Researcher: The target is an HMA domain-containing protein from a Candidatus Dojkabacteria bacterium, possibly just one domain of it: MEKTIKVNGMHCNACVMLIRIELEENGFEKNIDSINLLEDNKGQVKVINIKDEDETKIISLINNLDNYEVI

The starting binder is a nanobody: QVQLVESGGGLVQPGGSLRLSCAASGFTGIILAMGWYRQAPGKQRELVARFRILAGPQYADSVKGRFTISGDNAKNTVYLQMNSLKPEDTAVYYCNAFNWRDANIYYYDQYWGQGTQVTVSS

In silico complex, binder last:
């Protein structure tokens, strides 16, 4: 399954790296297709080859970072 | 060369306190996250606490309210204050850092210290 997750609070490349660390530390290294900055302090995380329950877990991991919110 | 040097481990009775230190040297660029993991015999290594450059400190649920991570920017050092220690906290504690040396490349390096033993026993 492929999903694109939109995120508020992403305003620099260090934000991309922090989200990458969080996902890789929780077993999703091979599931990251891309993490990109968008306009207006937003970004997107594209994940591939995930199970249905993994989507909820990935969203929770991002939301548990203090300054980021999945849209 | 990059080094992480831990200190402050030891033997302590239940209810006691220890303060771990980790001094970082030889890093270039940005340290994205720095903190502590632990591994008890027969268990997988787990996050205990870490600073993150663009987020608040992160703690494992099992140590919240008992452990506090702090930093000294002038010394490139992080500290872990461990209070109300329990036998379950017995482990080797490893300092860890995520270093982003080149802001043009979406790649980080991960570094580990050699570990310091914490033993909580009567």
């Amino acid at each position: 399954m492929e999903k694109t997750i939109k995120v508020n609070g992403m305003h620099c490349n260090a934000c991309v790296m922090l989200i990458r660390i969080e996902l890789e530390e929780n077993g999703f290294e091979k599931n990251i297709d891309s993490i990109n900055l968008l306009e207006d302090n937003k970004g997107q995380v594209k994940v591939i080859n995930i199970k249905d329950e993994d989507e909820t877990k990935i969203i929770s991991l991002i939301n548990n970072l203090d300054n980021y919110e999945v849209i | 060369q990059v080094q992480l040097v831990e200190s402050g481990g030891g033997l302590v009775q239940p209810g006691g306190s220890l303060r771990l230190s980790c001094a970082a040297s030889g890093f270039t660029g940005i340290i994205l996250a720095m903190g502590w993991y632990r591994q008890a015999p027969g268990k997988q290594r787990e996050l205990v606490a870490r600073f993150r450059i663009l987020a608040g400190p992160q703690y494992a649920d099992s140590v919240k309210g008992r452990f506090t991570i702090s930093g000294d920017n002038a010394k490139n050092t992080v500290y872990l204050q461990m209070n109300s220690l329990k036998p379950e906290d017995t482990a080797v504690y490893y300092c860890n850092a995520f270093n982003w040396r080149d802001a043009n490349i979406y790649y980080y390096d991960q570094y580990w210290g050699q570990g310091t033993q914490v033993t909580v026993s009567s």

Where is the site?

Modeller: It covers the target's helical residues N13, A14, M17, L18, R20, I21, E22, E24, E25, N64 and L65, plus loop residues D66, N67 and Y68. Numbering runs sequentially along each chain, without an antibody scheme. Every structure and change in binding here is computed, not measured.

Researcher: The first mutant replaces two binder CDR2 arginines, with R50Y and R52M. What happens?

Modeller: The starting design has no reliable placement on the target, so neither arginine has known contacts. The mutant ranks worse. Its placement is also uncertain, leaving the loss unexplained.

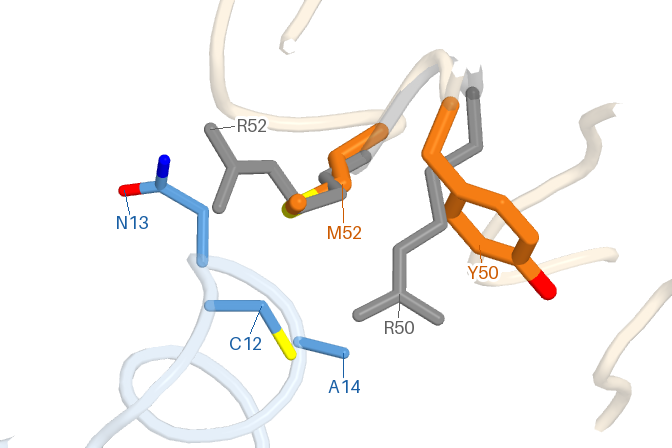
R50Y and R52M near target C12, N13 and A14, with the old binder laid onto the new pose; old side chains are gray, new ones orange and target residues blue. The close-ups each come from a single predicted structure, whose polar contacts are dashed; the text counts only contacts that most of the models share.

Researcher: What about F98Y and Y106L, in CDR3 of the starting design?

Modeller: The ranking is essentially unchanged, so neither is kept. Adding a hydroxyl at 98 and trading a ring for leucine at 106 still leaves the binding arrangement unresolved.

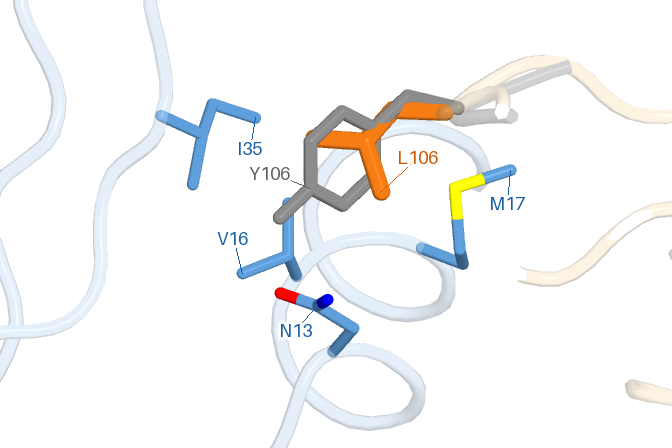
Y106L with target N13, V16, M17 and I35.

Researcher: And Y106L paired with G56S in CDR2?

Modeller: That comes out ahead in the prediction and becomes the working design. The binder now has a defined pose: S56 hydrogen-bonds to target D66 through both backbone and side chain, while L106 rests against target N13 and M17. Since Y106L brings no gain alongside F98Y, the serine may be what anchors the pose, though it could need the leucine too.

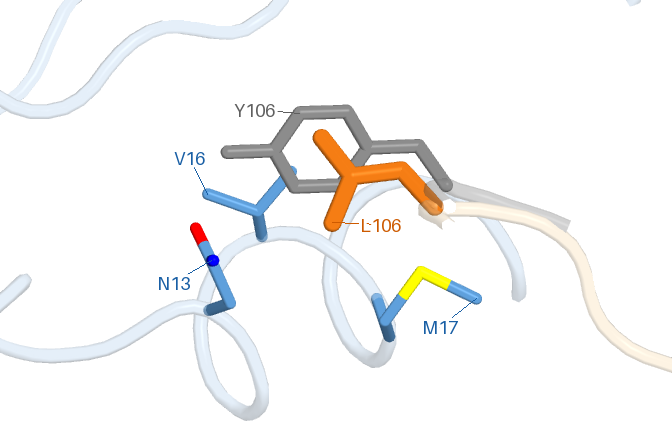
Y106L with target N13, V16 and M17.

Researcher: From there, what do W100V and Y108R do in CDR3?

Modeller: W100 lies against target N13, A14 and M17. Y108 covers target M17, R20, I21 and E24, and hydrogen-bonds to E24. The mutant ranks far worse and cannot be placed reliably. Losing both rings probably uncovers the target's M17, and the new arginine might be repelled by its R20.

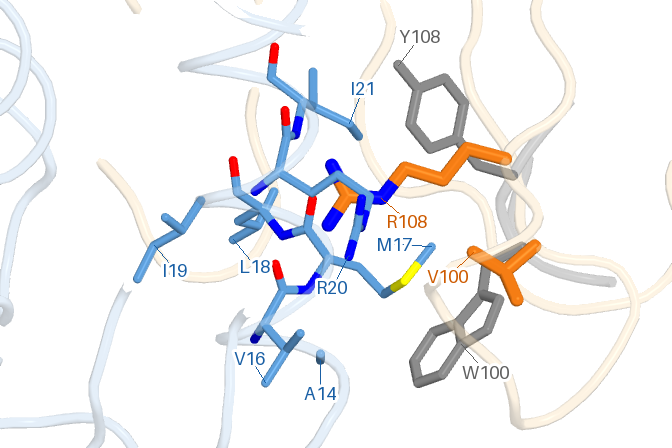
W100V and Y108R laid onto the earlier pose, near target A14, M17, R20 and I21.

Researcher: Suppose the edits are W100T and Y107K.

Modeller: Unlike W100, binder Y107 only grazes target M17. This pair comes out behind, with no dependable pose. Threonine is probably too small to replace tryptophan's broad face, but the lysine's share is unknown.

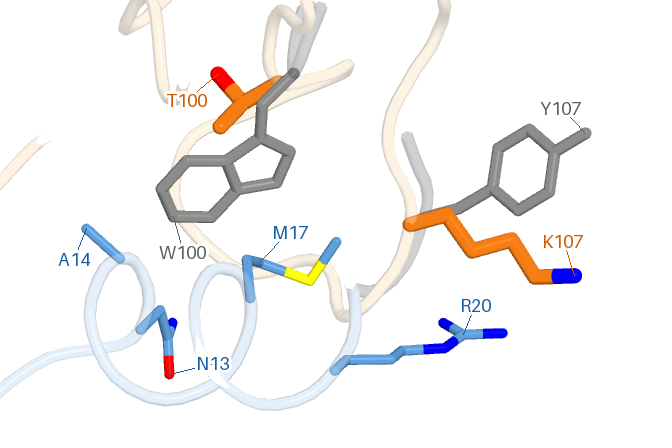
W100T and Y107K with target N13, A14, M17 and R20.

Researcher: How about W100T with L106P?

Modeller: Both original side chains touch target N13 and M17. Replacing them ranks worse, and the pose becomes uncertain. I suspect lost packing, perhaps compounded by proline restricting the CDR3 backbone.

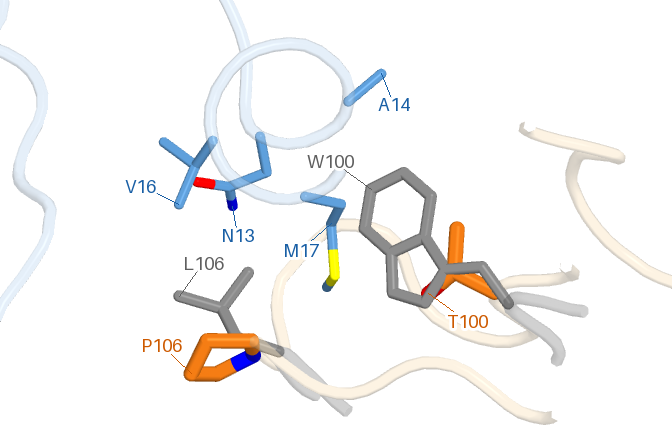
W100T and L106P with target N13, A14, V16 and M17.

Researcher: What if Q58E in CDR2 accompanies Y107P?

Modeller: The old contacts are light, Q58 with target E22 and Y107 with target M17. The prediction puts this mutant behind and gives no trustworthy pose. Glutamate could be repelled by E22, or proline could distort the loop that carries the binder's L106 and Y108.

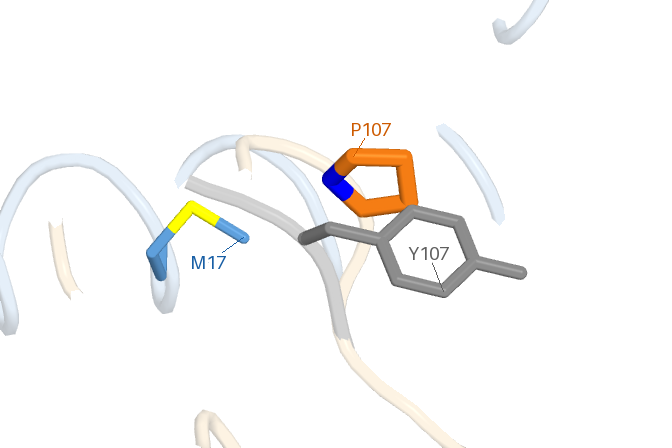
Y107P beside target M17.

Researcher: And Y107P together with W100T?

Modeller: These replace a glancing contact with target M17 and the tryptophan's packing on N13, A14 and M17. The result ranks far worse, with its placement unresolved. A smaller side chain and a constrained backbone plausibly spoil the fit of CDR3 to that helix.

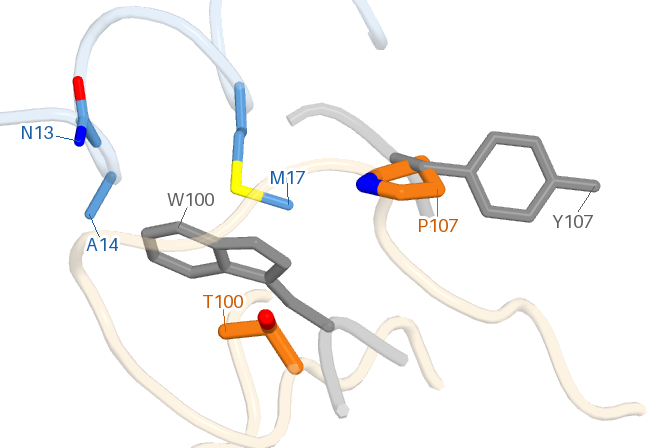
W100T and Y107P with target N13, A14 and M17.

Researcher: How does Q58E fare with W100T?

Modeller: Q58 brushes target E22, while W100 sits further along the helix by A14. This mutant falls far behind, and no clear pose remains. Charge repulsion and lost packing may both contribute.

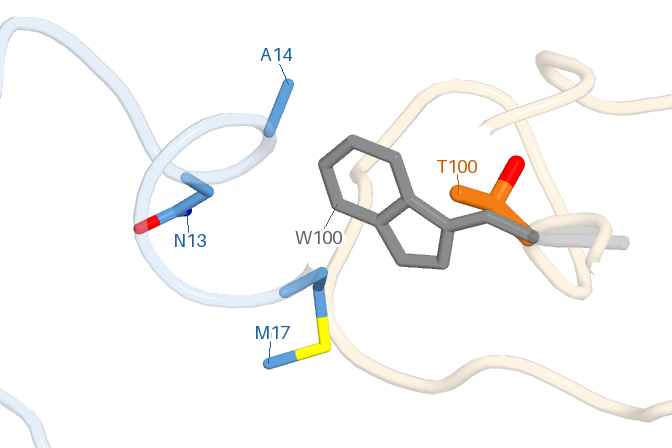
W100T with target N13, A14 and M17.

Researcher: What about L32Q in CDR1, with L106S?

Modeller: L32 meets target M17 and I21, and L106 meets N13 and M17. The pair ranks far worse and has no settled placement. Both edits put polar groups where leucines flank the target's methionine, which likely makes that surface less favorable to bury.

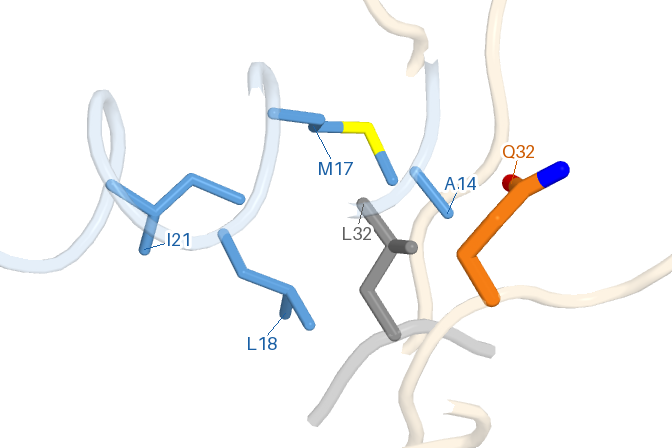
L32Q with target A14, M17, L18 and I21.

Researcher: Then take L32I and L106V, at those same leucines around target M17.

Modeller: They come out behind, again without a reliable pose. Isoleucine and valine are hydrophobic but branch closer to the backbone, so shape and reach may matter at one or both positions.

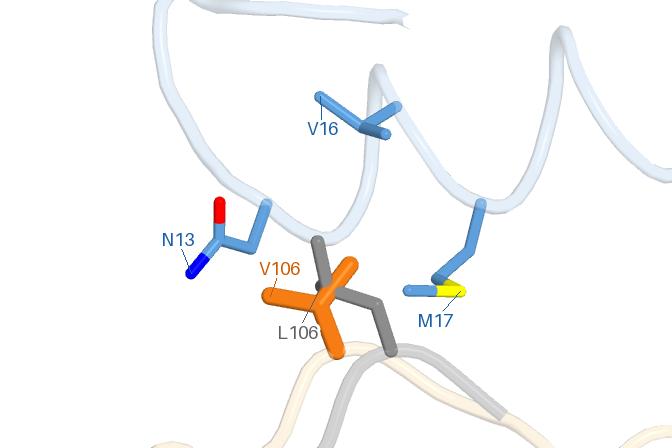
L106V with target N13, V16 and M17.

Researcher: And W100T with L106Y, restoring the starting tyrosine?

Modeller: W100 and L106 share target N13 and M17. This mutant lands far behind the working design, and its contacts cannot be assigned. A ring at 106 apparently does not make up for removing the one at 100.

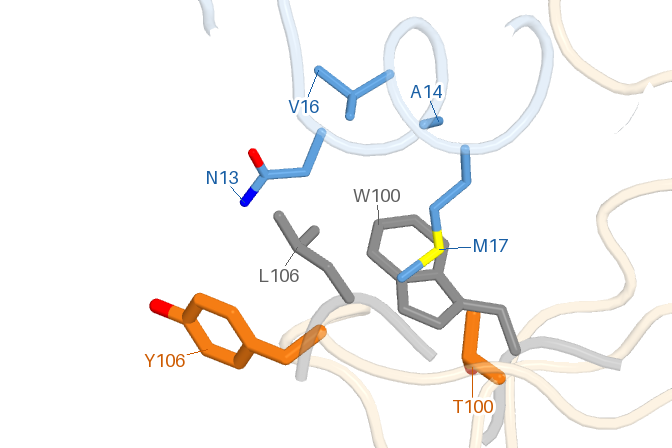
W100T and L106Y with target N13, A14, V16 and M17.

Researcher: In CDR2, what comes of S56N and Q58K?

Modeller: S56 hydrogen-bonds to target D66, and Q58 just reaches E22. The mutant ranks better, and both edits enter the working design. K58 forms a salt bridge with target E22. N56 packs against and hydrogen-bonds to D66, and its backbone bonds to that of target L65. Binder R52 also gains contact with L65, and the backbone of binder L54 bonds to target N67 and Y68. Charge pairing and a closer fit of CDR2 could each explain the gain.

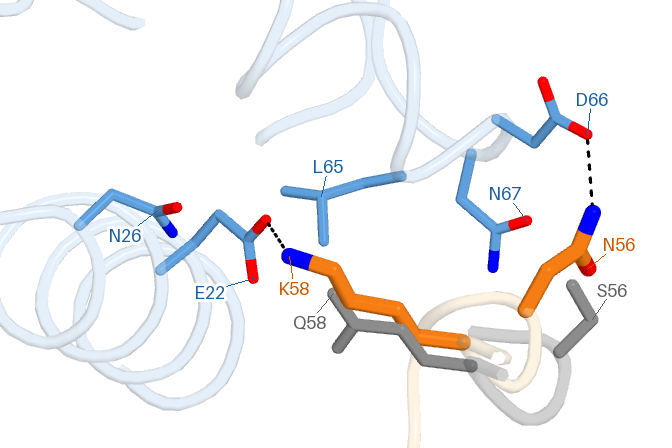
S56N and Q58K with target E22, L65, D66 and N67.

Researcher: On that background, how do L32P and Y107N do?

Modeller: L32 lies on target M17 and I21, while Y107 skims M17. The mutant ranks worse. P32 touches target A14 and M17 but misses I21, and N107 has no lasting contact. Binder R52 moves from target L65 to L18, and binder F98 loses E25. New contacts, from binder L54 to target H11 and binder N56 to the target's N64 backbone, suggest that the binder shifts into a less favorable fit.

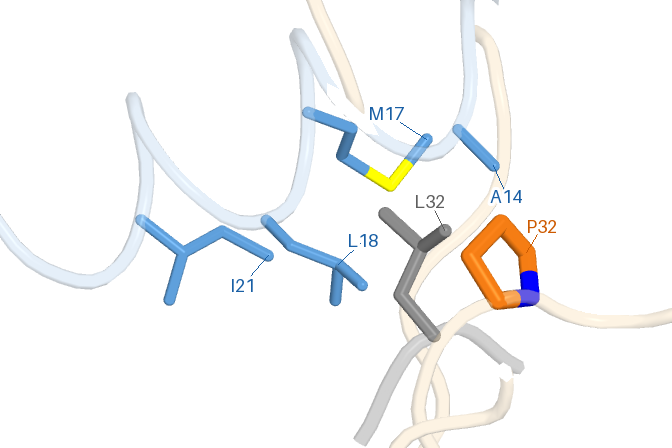
L32P with target A14, M17, L18 and I21.

Researcher: What about L32I with Q110Y in CDR3?

Modeller: L32 has its contacts with target M17 and I21, and Q110 lightly touches E25. This one comes out far behind, with no credible pose. Isoleucine may fit poorly, or tyrosine may crowd the area around E25; the contacts cannot settle which.

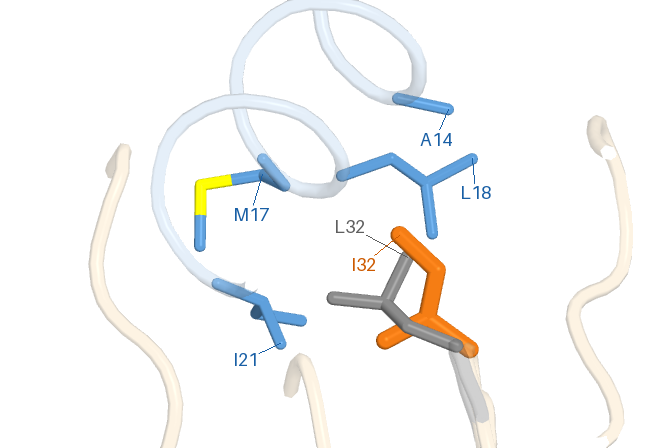
L32I with target A14, M17, L18 and I21.

Researcher: Consider R52Y with N56S.

Modeller: R52 makes a salt bridge with target E22 and touches L65, while N56 bonds to D66 and the L65 backbone. The prediction puts the mutant ahead, so it becomes the working design. Y52 packs against target L18, I21, E22 and L65 and hydrogen-bonds to E22. S56 keeps the asparagine's contacts and adds a bond to the L65 backbone, and binder L32 now reaches target L18. Tyrosine plausibly suits this spot by covering hydrophobic surface while still partnering the acid, though serine may share the credit.

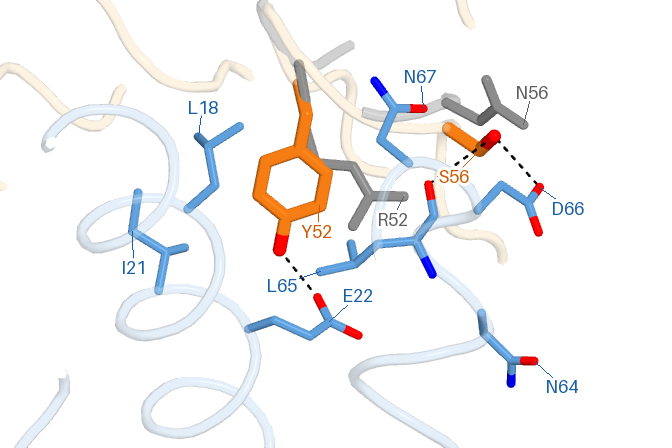
R52Y and N56S with target L18, I21, E22, L65 and D66.

Researcher: What happens with K58Q and F98Y?

Modeller: K58 holds its salt bridge to target E22, and F98 rests on I21 and E25. This mutant ranks better, and both edits carry forward. Y98 keeps that packing and adds a hydrogen bond to E25. Q58 lies against target E22 and L65 and bonds to the N64 backbone. Binder Y52 gains a bond to the target's E22 backbone, while S56 loses its extra one to L65. The new contacts seem to outweigh the lost salt bridge. The earlier mutant carrying F98Y ranks level, so any benefit from the hydroxyl may depend on the surrounding interface.

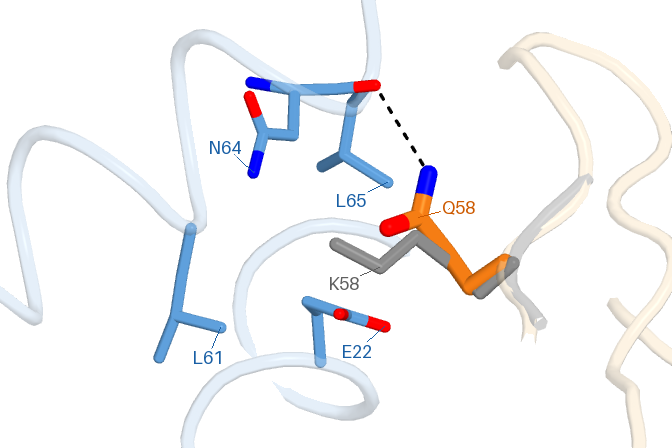
K58Q with target E22, L61, N64 and L65.

Researcher: And Y52R combined with W100T?

Modeller: Y52 spans target L18, I21, E22 and L65, and W100 covers N13, A14 and M17. The ranking is far worse, and the binder can no longer be placed with confidence. Removing aromatic packing from two parts of the site is the likely cause.

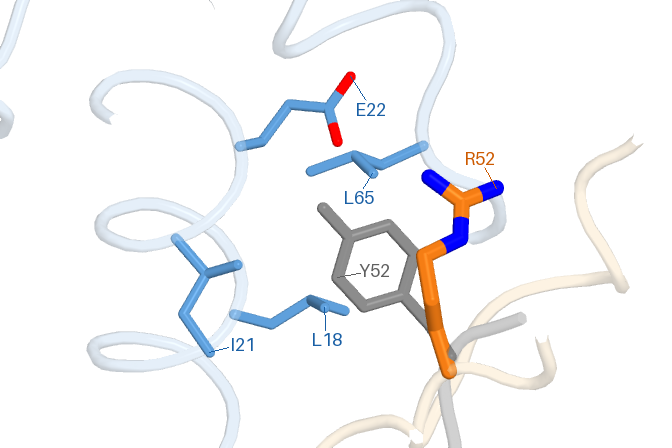
Y52R with target L18, I21, E22 and L65.

Researcher: How about Q58N and W100F?

Modeller: Q58 touches target E22 and L65 and bonds to the N64 backbone; W100 sits on N13, A14 and M17. The mutant comes out far behind. F100 touches the same residues, but the shorter N58 only hydrogen-bonds to E22. Binder L32 loses target L18, binder Y108 loses R20, and Y52 loses its bond to the E22 backbone. Bonds appear from binder S56 to the L65 backbone and from binder A103 to target N13. The smaller side chains may loosen packing across the interface, though neither can be blamed alone.

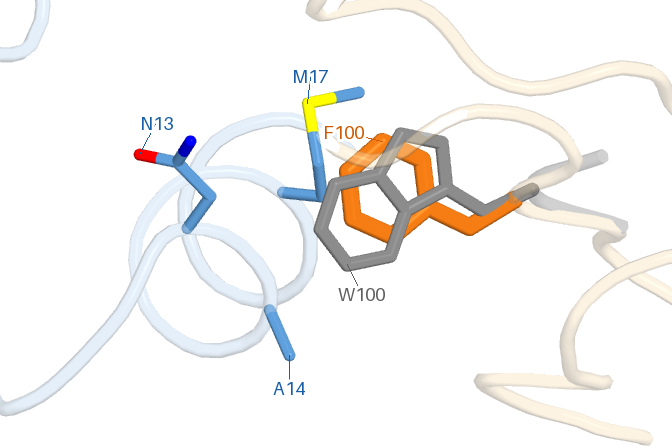
W100F with target N13, A14 and M17.

Researcher: Which design is best overall?

Modeller: The one carrying R52Y, G56S, F98Y and Y106L, with position 58 back at glutamine. It ranks far better than the start and has a confidently predicted interface: QVQLVESGGGLVQPGGSLRLSCAASGFTGIILAMGWYRQAPGKQRELVARFYILASPQYADSVKGRFTISGDNAKNTVYLQMNSLKPEDTAVYYCNAYNWRDANILYYDQYWGQGTQVTVSS

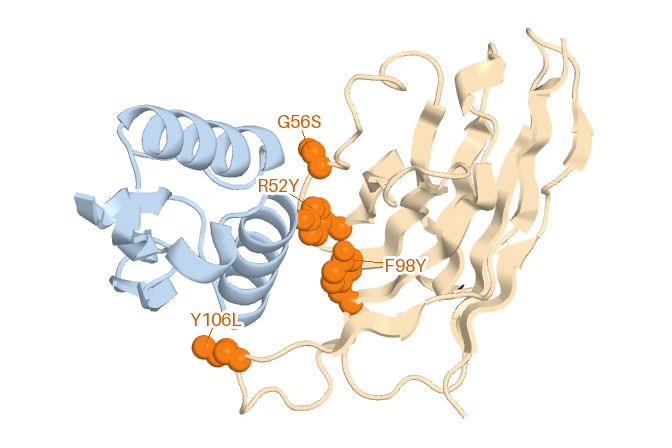
The final complex, with the target pale blue, the binder pale orange and side chains that differ from the start as orange spheres.

Researcher: So what does this target want from a binder?

Modeller: The predictions favor hydrophobic cover over target M17, L18, I21 and L65, supplied by binder leucines at 32 and 106, tryptophan at 100, and tyrosines at 52 and 108. They also favor partners for the neighboring acids. Binder R50 forms salt bridges with target E22 and E25, Y52 bonds to E22, and Y108 bonds to E24. The binder's Y98, Q110 and framework Y37 all hydrogen-bond to E25. Along the target's N64 to Y68 stretch, the favored contacts are hydrogen bonds from the binder's L54 backbone, a small polar residue at 56, and glutamine at 58, where lysine can instead pair with target E22.

The predictions disfavor mutants that shrink binder W100, replace L32 or L106, put proline at 106 or 107, or place an acid at 58. Because the edits all come in pairs, those warnings are firmer for the combinations than for any single residue.